Engineer: The target is a NodB homology domain-containing protein from unclassified Bacteroidota: MKSVNKIMNAEKNIYLTFDDGPTPEVTLRVLALLKEYNAKATFFCLGKNVEQFPEIYNEILIQGHAVGNHSYSHLNGWITNNKKYFADVNKASVLIKSRLFRPPYGKLLPIQWFIIKKSYKIVFWTCLSKDYSEKINEEKILYRVKKASKNNAVIVFHDTIKASKKLLNILPEYLEFLKSENFNCVLIK

The starting minibinder is: QLSREELRRLMEKVMRESAEFLDNLDEDDFDNVEEFREYMRFFMFVFRSLNGDGDDDDDDFDDA

All structures and binding effects here come from computer prediction, not laboratory measurement.

The first trial is L50V. The binder's L50, in helix 2, rests against the target's W78. What happens?

Analyst: Predicted affinity rises, making this the baseline. V50 still meets W78, while the binder's E35 leaves the target's W113. The shorter side chain may fit the indole ring more comfortably.

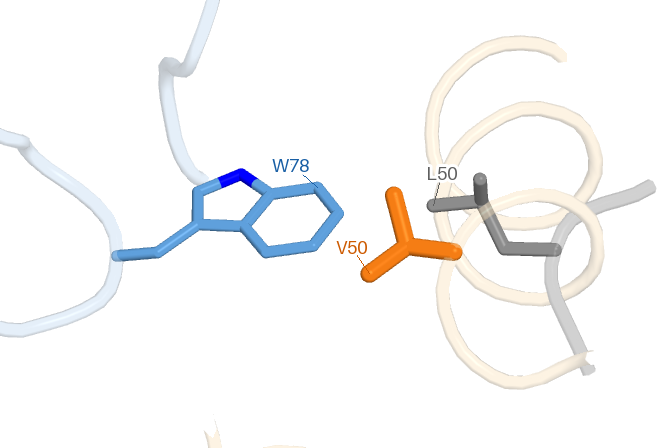
Binder swap L50V beside target W78, with the old side chain gray, the new one orange and target residues blue. Here and below, any dashes link polar atoms that lie close in one sampled model; the text goes by what most predictions agree on, which may be fewer bonds.

Engineer: What about Y39F? In helix 2, Y39 hydrogen-bonds to the target's L108 backbone and touches L108, P110, W113 and F124.

Analyst: Predicted affinity falls sharply, and no reliable pose emerges. Phenylalanine lacks the hydroxyl, which suggests that this particular baseline depends on the hydrogen bond.

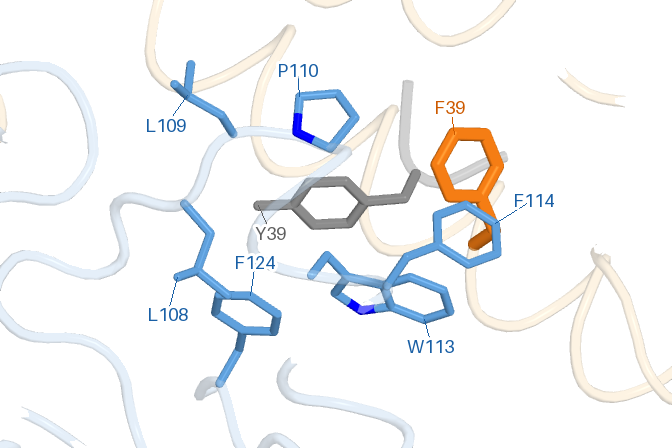
Y39F with target L108, P110, W113 and F124.

Engineer: In the binder's tail, F61 lies against the target's G106 and W125. How does F61W fare?

Analyst: Predicted affinity is essentially unchanged, so F61 stays. Tryptophan finds no lasting contact, hinting that those interactions contribute little.

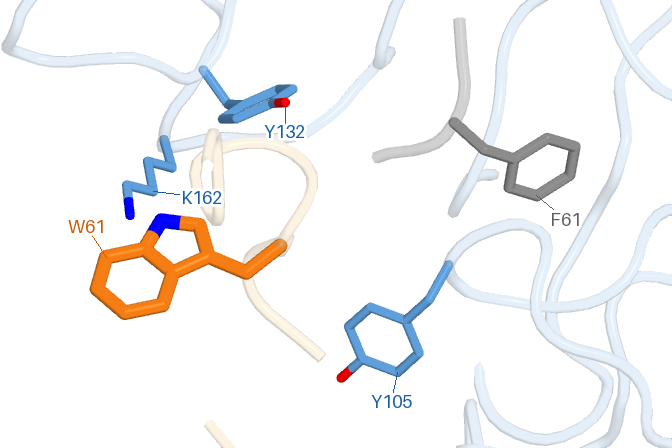
F61W with target Y105, Y132 and K162.

Engineer: And F61Y, at that same contact with G106 and W125?

Analyst: Again, predicted affinity holds level and the baseline stands. Y61 touches the target's Y105, W125, L128 and Y132, and the binder's D60 hydrogen-bonds to target S133. Extra tail contacts apparently bring no benefit.

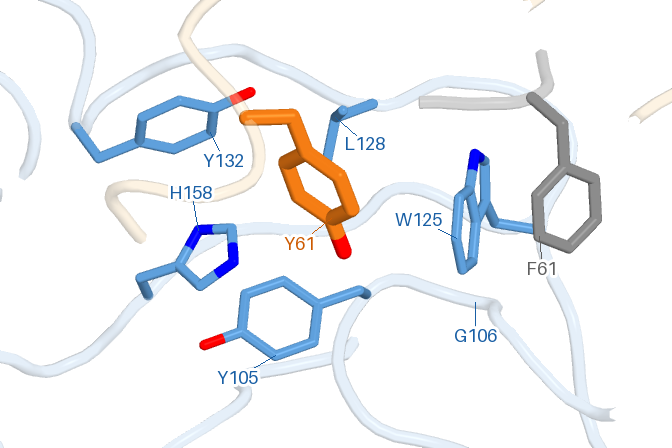
F61Y among target Y105, W125, L128 and Y132.

Engineer: The tail's D58 forms a salt bridge with the target's K130. What does D58S do?

Analyst: It is predicted to leave binding about the same and is not kept. Serine loses the bridge, but the binder's D62 pairs with target K107, perhaps compensating.

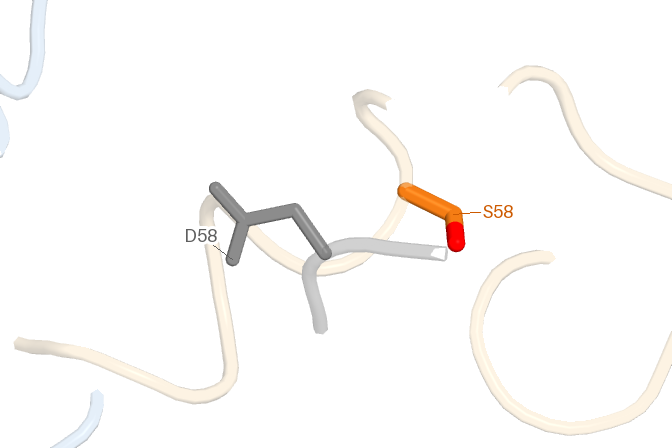
D58S, with no target residue near enough to show.

Engineer: Next is E17P, in helix 1, where E17 hydrogen-bonds to the target's N82.

Analyst: That is predicted to impair binding severely, leaving no dependable pose. Proline cannot make that bond and, lacking a backbone NH, probably disrupts the helix too.

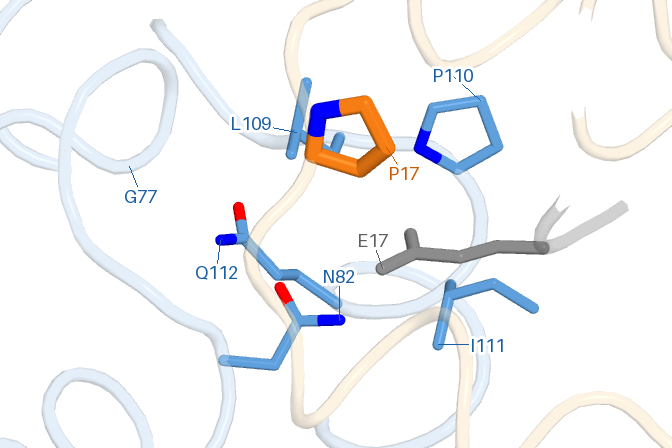
E17P near target N82, L109, P110 and I111.

Engineer: How about F36L? In helix 2, F36 sits against the target's P110, I111 and F114.

Analyst: Predicted affinity decreases. L36 makes no stable contact, the binder shifts, and its D29 loses a salt bridge to target K118. Leucine may be too small to replace the ring on this hydrophobic patch.

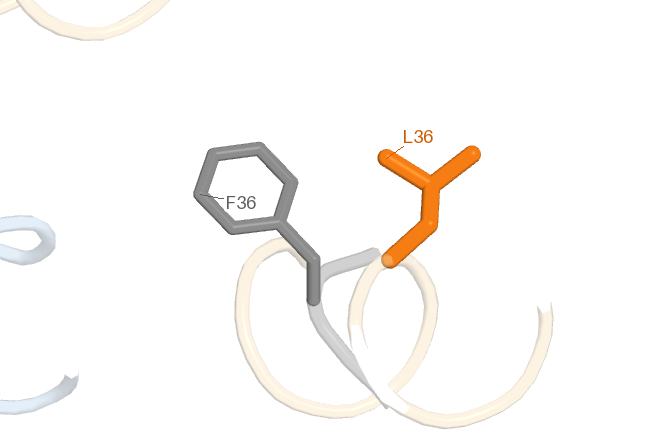
F36L, with no target residue within drawing range.

Engineer: Back in the tail, D60 touches the target's L128. What comes of D60E?

Analyst: Predicted affinity barely moves, so D60 remains. E60 has no persistent partner, and the binder's D29 leaves target F114 and K118. These contacts seem dispensable.

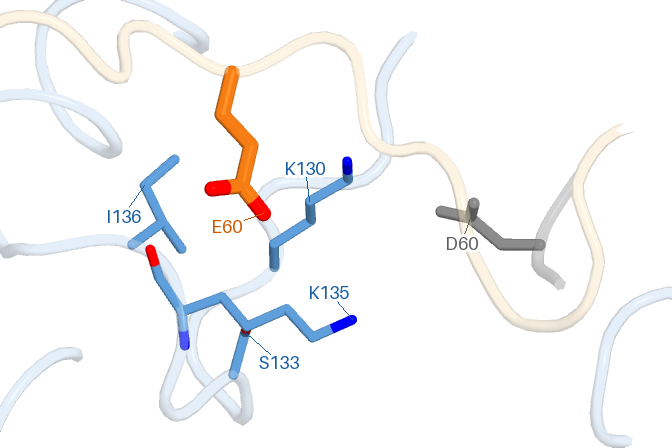
D60E near target K130, S133, K135 and I136.

Engineer: Now L10W+F36I+F42K. In helix 1, L10 touches the target's W78 and L109. In helix 2, F36 meets target P110, I111 and F114, and F42 meets F124.

Analyst: The combination is predicted to diminish binding greatly, and its placement is uncertain. Added bulk at 10, a lost ring at 36 or a charge against F124 could each be responsible, but this trial cannot separate them.

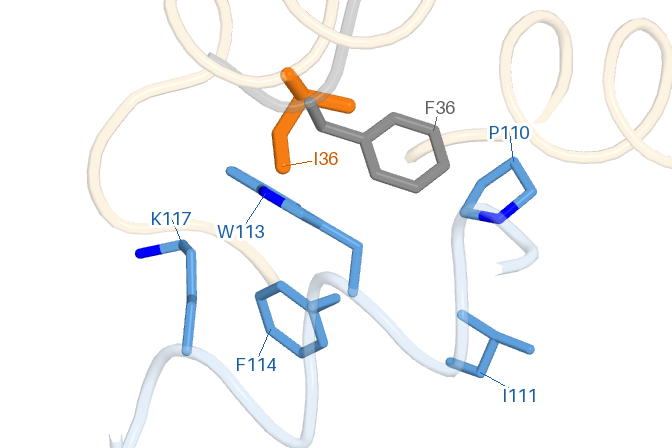
The F36I swap with target P110, I111, W113 and F114.

Engineer: What about F21V? F21, in helix 1, contacts the target's I111 and F114.

Analyst: Predicted affinity increases substantially, and this becomes the baseline. The binder repositions, with V21 reaching target P110 and W113 as well as I111 and F114. The binder's K13 meets target L109, and its E17 trades target N82 for contact with P110 and a hydrogen bond to the I111 backbone. Removing the bulky ring likely lets helix 1 settle closer.

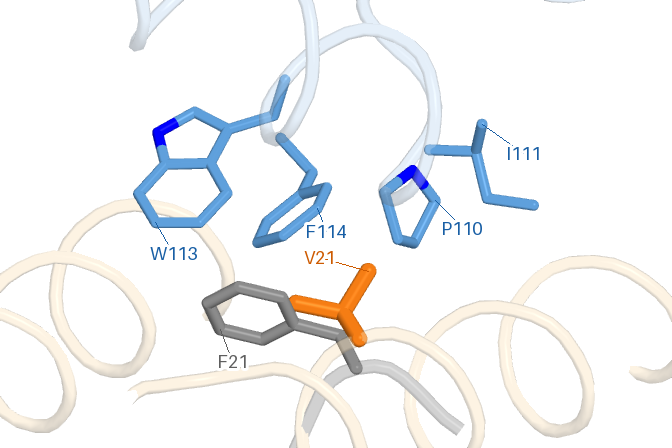
F21V with target P110, I111, W113 and F114.

Engineer: Then comes L25I+N32G+N51A. L25, in a loop, touches the target's F114. In helix 2, N32 grazes target W113 and K117, while N51 has no regular partner.

Analyst: Together they are predicted to boost binding, and all three join the baseline. I25 stays on F114, neither G32 nor A51 holds a contact, and the binder's D63 loses a salt bridge to target K162. The contacts don't explain the gain, and no single swap can be credited.

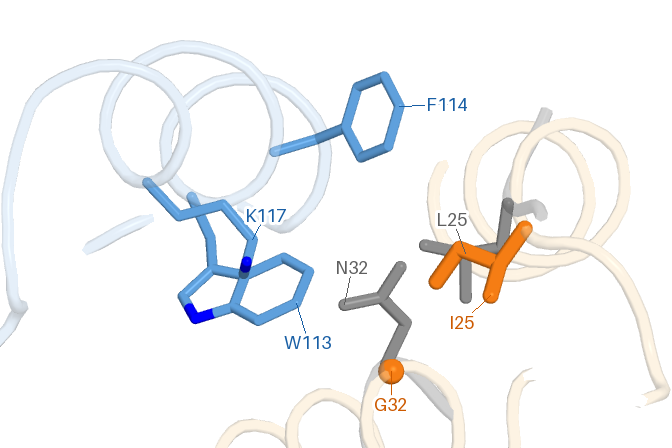
L25I and N32G near target W113, F114 and K117.

Engineer: E17 now lies against the target's P110 and I111, hydrogen-bonding to the I111 backbone. How does E17R do?

Analyst: It is predicted to impair binding. Arginine touches both residues but loses the bond, and the binder's F36 leaves P110. A carboxylate can accept a hydrogen bond from a backbone NH, whereas arginine's side chain cannot, which may explain the preference.

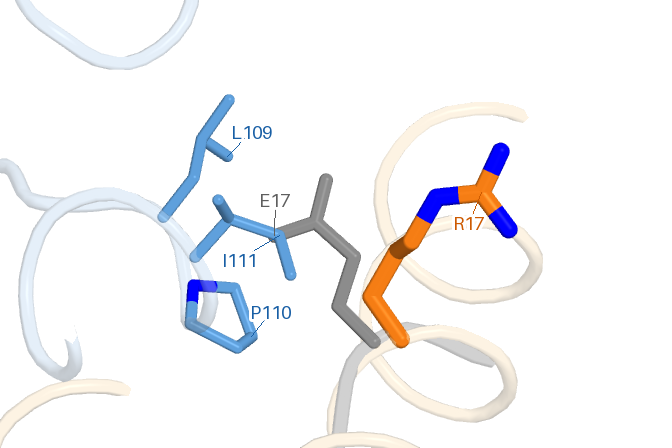
E17R with target L109, P110 and I111.

Engineer: What of Y39F on this baseline? Y39 now hydrogen-bonds to the target's L108 and L109 backbones and contacts L108, P110, W113 and F124.

Analyst: This time predicted affinity is about the same, and Y39 is retained. F39 keeps the ring contacts and also touches L109, without the hydrogen bonds. Perhaps the reseated helix 1 now steadies the complex enough to spare the hydroxyl.

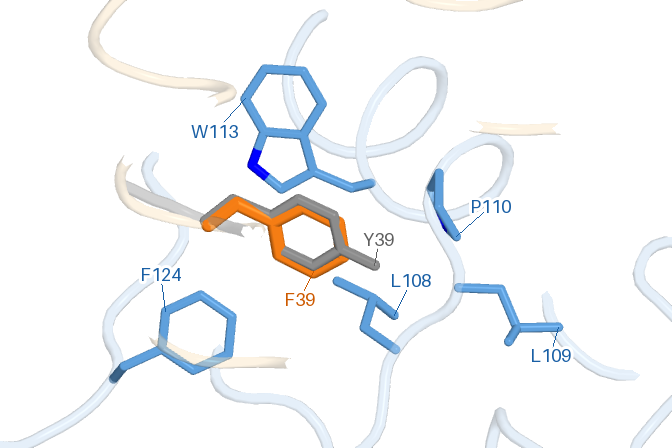
Y39F among target L108, L109, P110, W113 and F124.

Engineer: And D58N? In this pose, the tail's D58 has no consistent target contact.

Analyst: No real change in affinity is predicted, so it is set aside. N58 finds no partner either, and the binder's A64 leaves target L128. As with serine, losing this charge seems harmless.

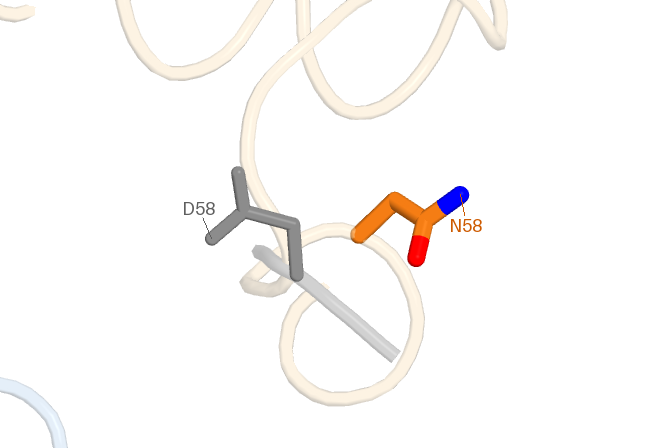
D58N, with no target residue close enough to appear.

Engineer: F47, in helix 2, leans on the target's W78. What does F47Y bring?

Analyst: Predicted affinity stays level, as does the baseline. Y47 also rests on W78, so the added hydroxyl appears to offer nothing.

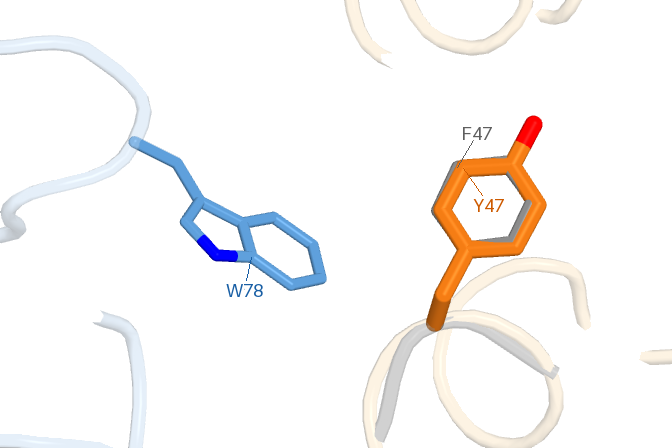
F47Y beside target W78.

Engineer: Consider K13R+F36L+G54P. K13, in helix 1, touches the target's L109, F36 meets target P110 and W113, and the tail's G54 has no fixed partner.

Analyst: Predicted affinity falls steeply. R13 keeps L109 and hydrogen-bonds to target N82 and the T80 backbone, while L36 and P54 hold no contact. The binder moves, taking its E17 and V21 off target P110. F36L is a suspect, having hurt alone earlier, but the other swaps may contribute.

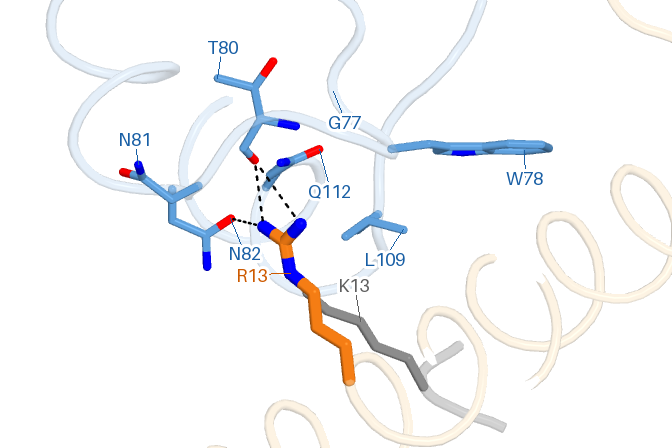
The K13R swap with target T80, N82 and L109.

Engineer: What about L10K, where the binder's leucine presses against the target's W78?

Analyst: It is predicted to diminish binding drastically. K10 hydrogen-bonds to the W78 backbone, but the pose changes. The binder's E17 and V21 leave target P110, and E17 loses its bond to I111. A charged side chain probably substitutes poorly for leucine against the indole.

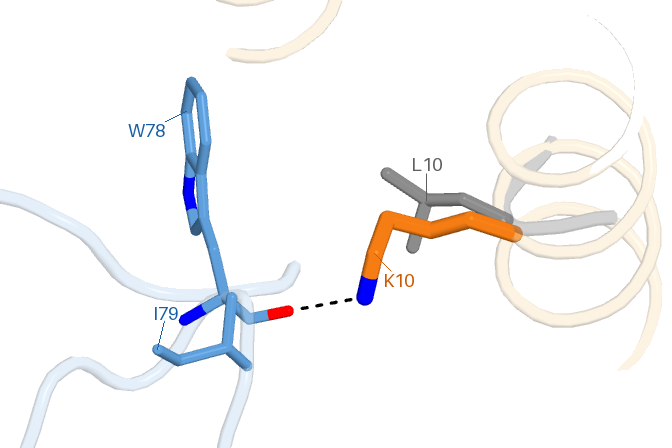
L10K near target W78 and I79.

Engineer: Which design comes out best overall?

Analyst: The one carrying F21V+L25I+N32G+L50V+N51A. Its predicted affinity is far above the starting design's, and its interface is modelled with confidence. Its sequence is: QLSREELRRLMEKVMRESAEVLDNIDEDDFDGVEEFREYMRFFMFVFRSVAGDGDDDDDDFDDA

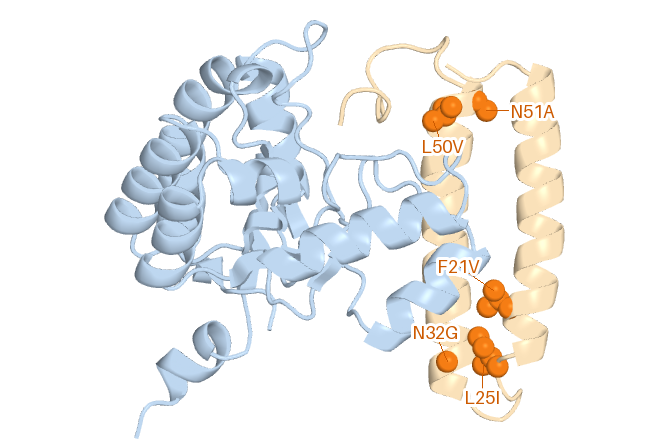
The final complex, with the target pale blue, the binder pale orange and the changed side chains as orange spheres.

Engineer: So what does this target want from a binder?

Analyst: The predictions favor hydrophobic coverage of two areas. Around the target's W78, the binder places L10, F43, V46, F47 and V50, with valine preferred to leucine at 50 and tyrosine tolerated at 47.

On the target's P110, I111, W113 and F114 patch, they favor a compact valine at binder position 21, phenylalanine at 36 and a glutamate at 17 that bonds to the I111 backbone. Position 39 suits an aromatic ring, with tyrosine the safer choice because its hydroxyl matters in one background.

They argue against lysine at binder position 10, proline or arginine at 17 and leucine at 36. Tail swaps at 58, 60 and 61 make little predicted difference, and new hydrogen bonds do not appear to repay the loss of hydrophobic packing by the helices.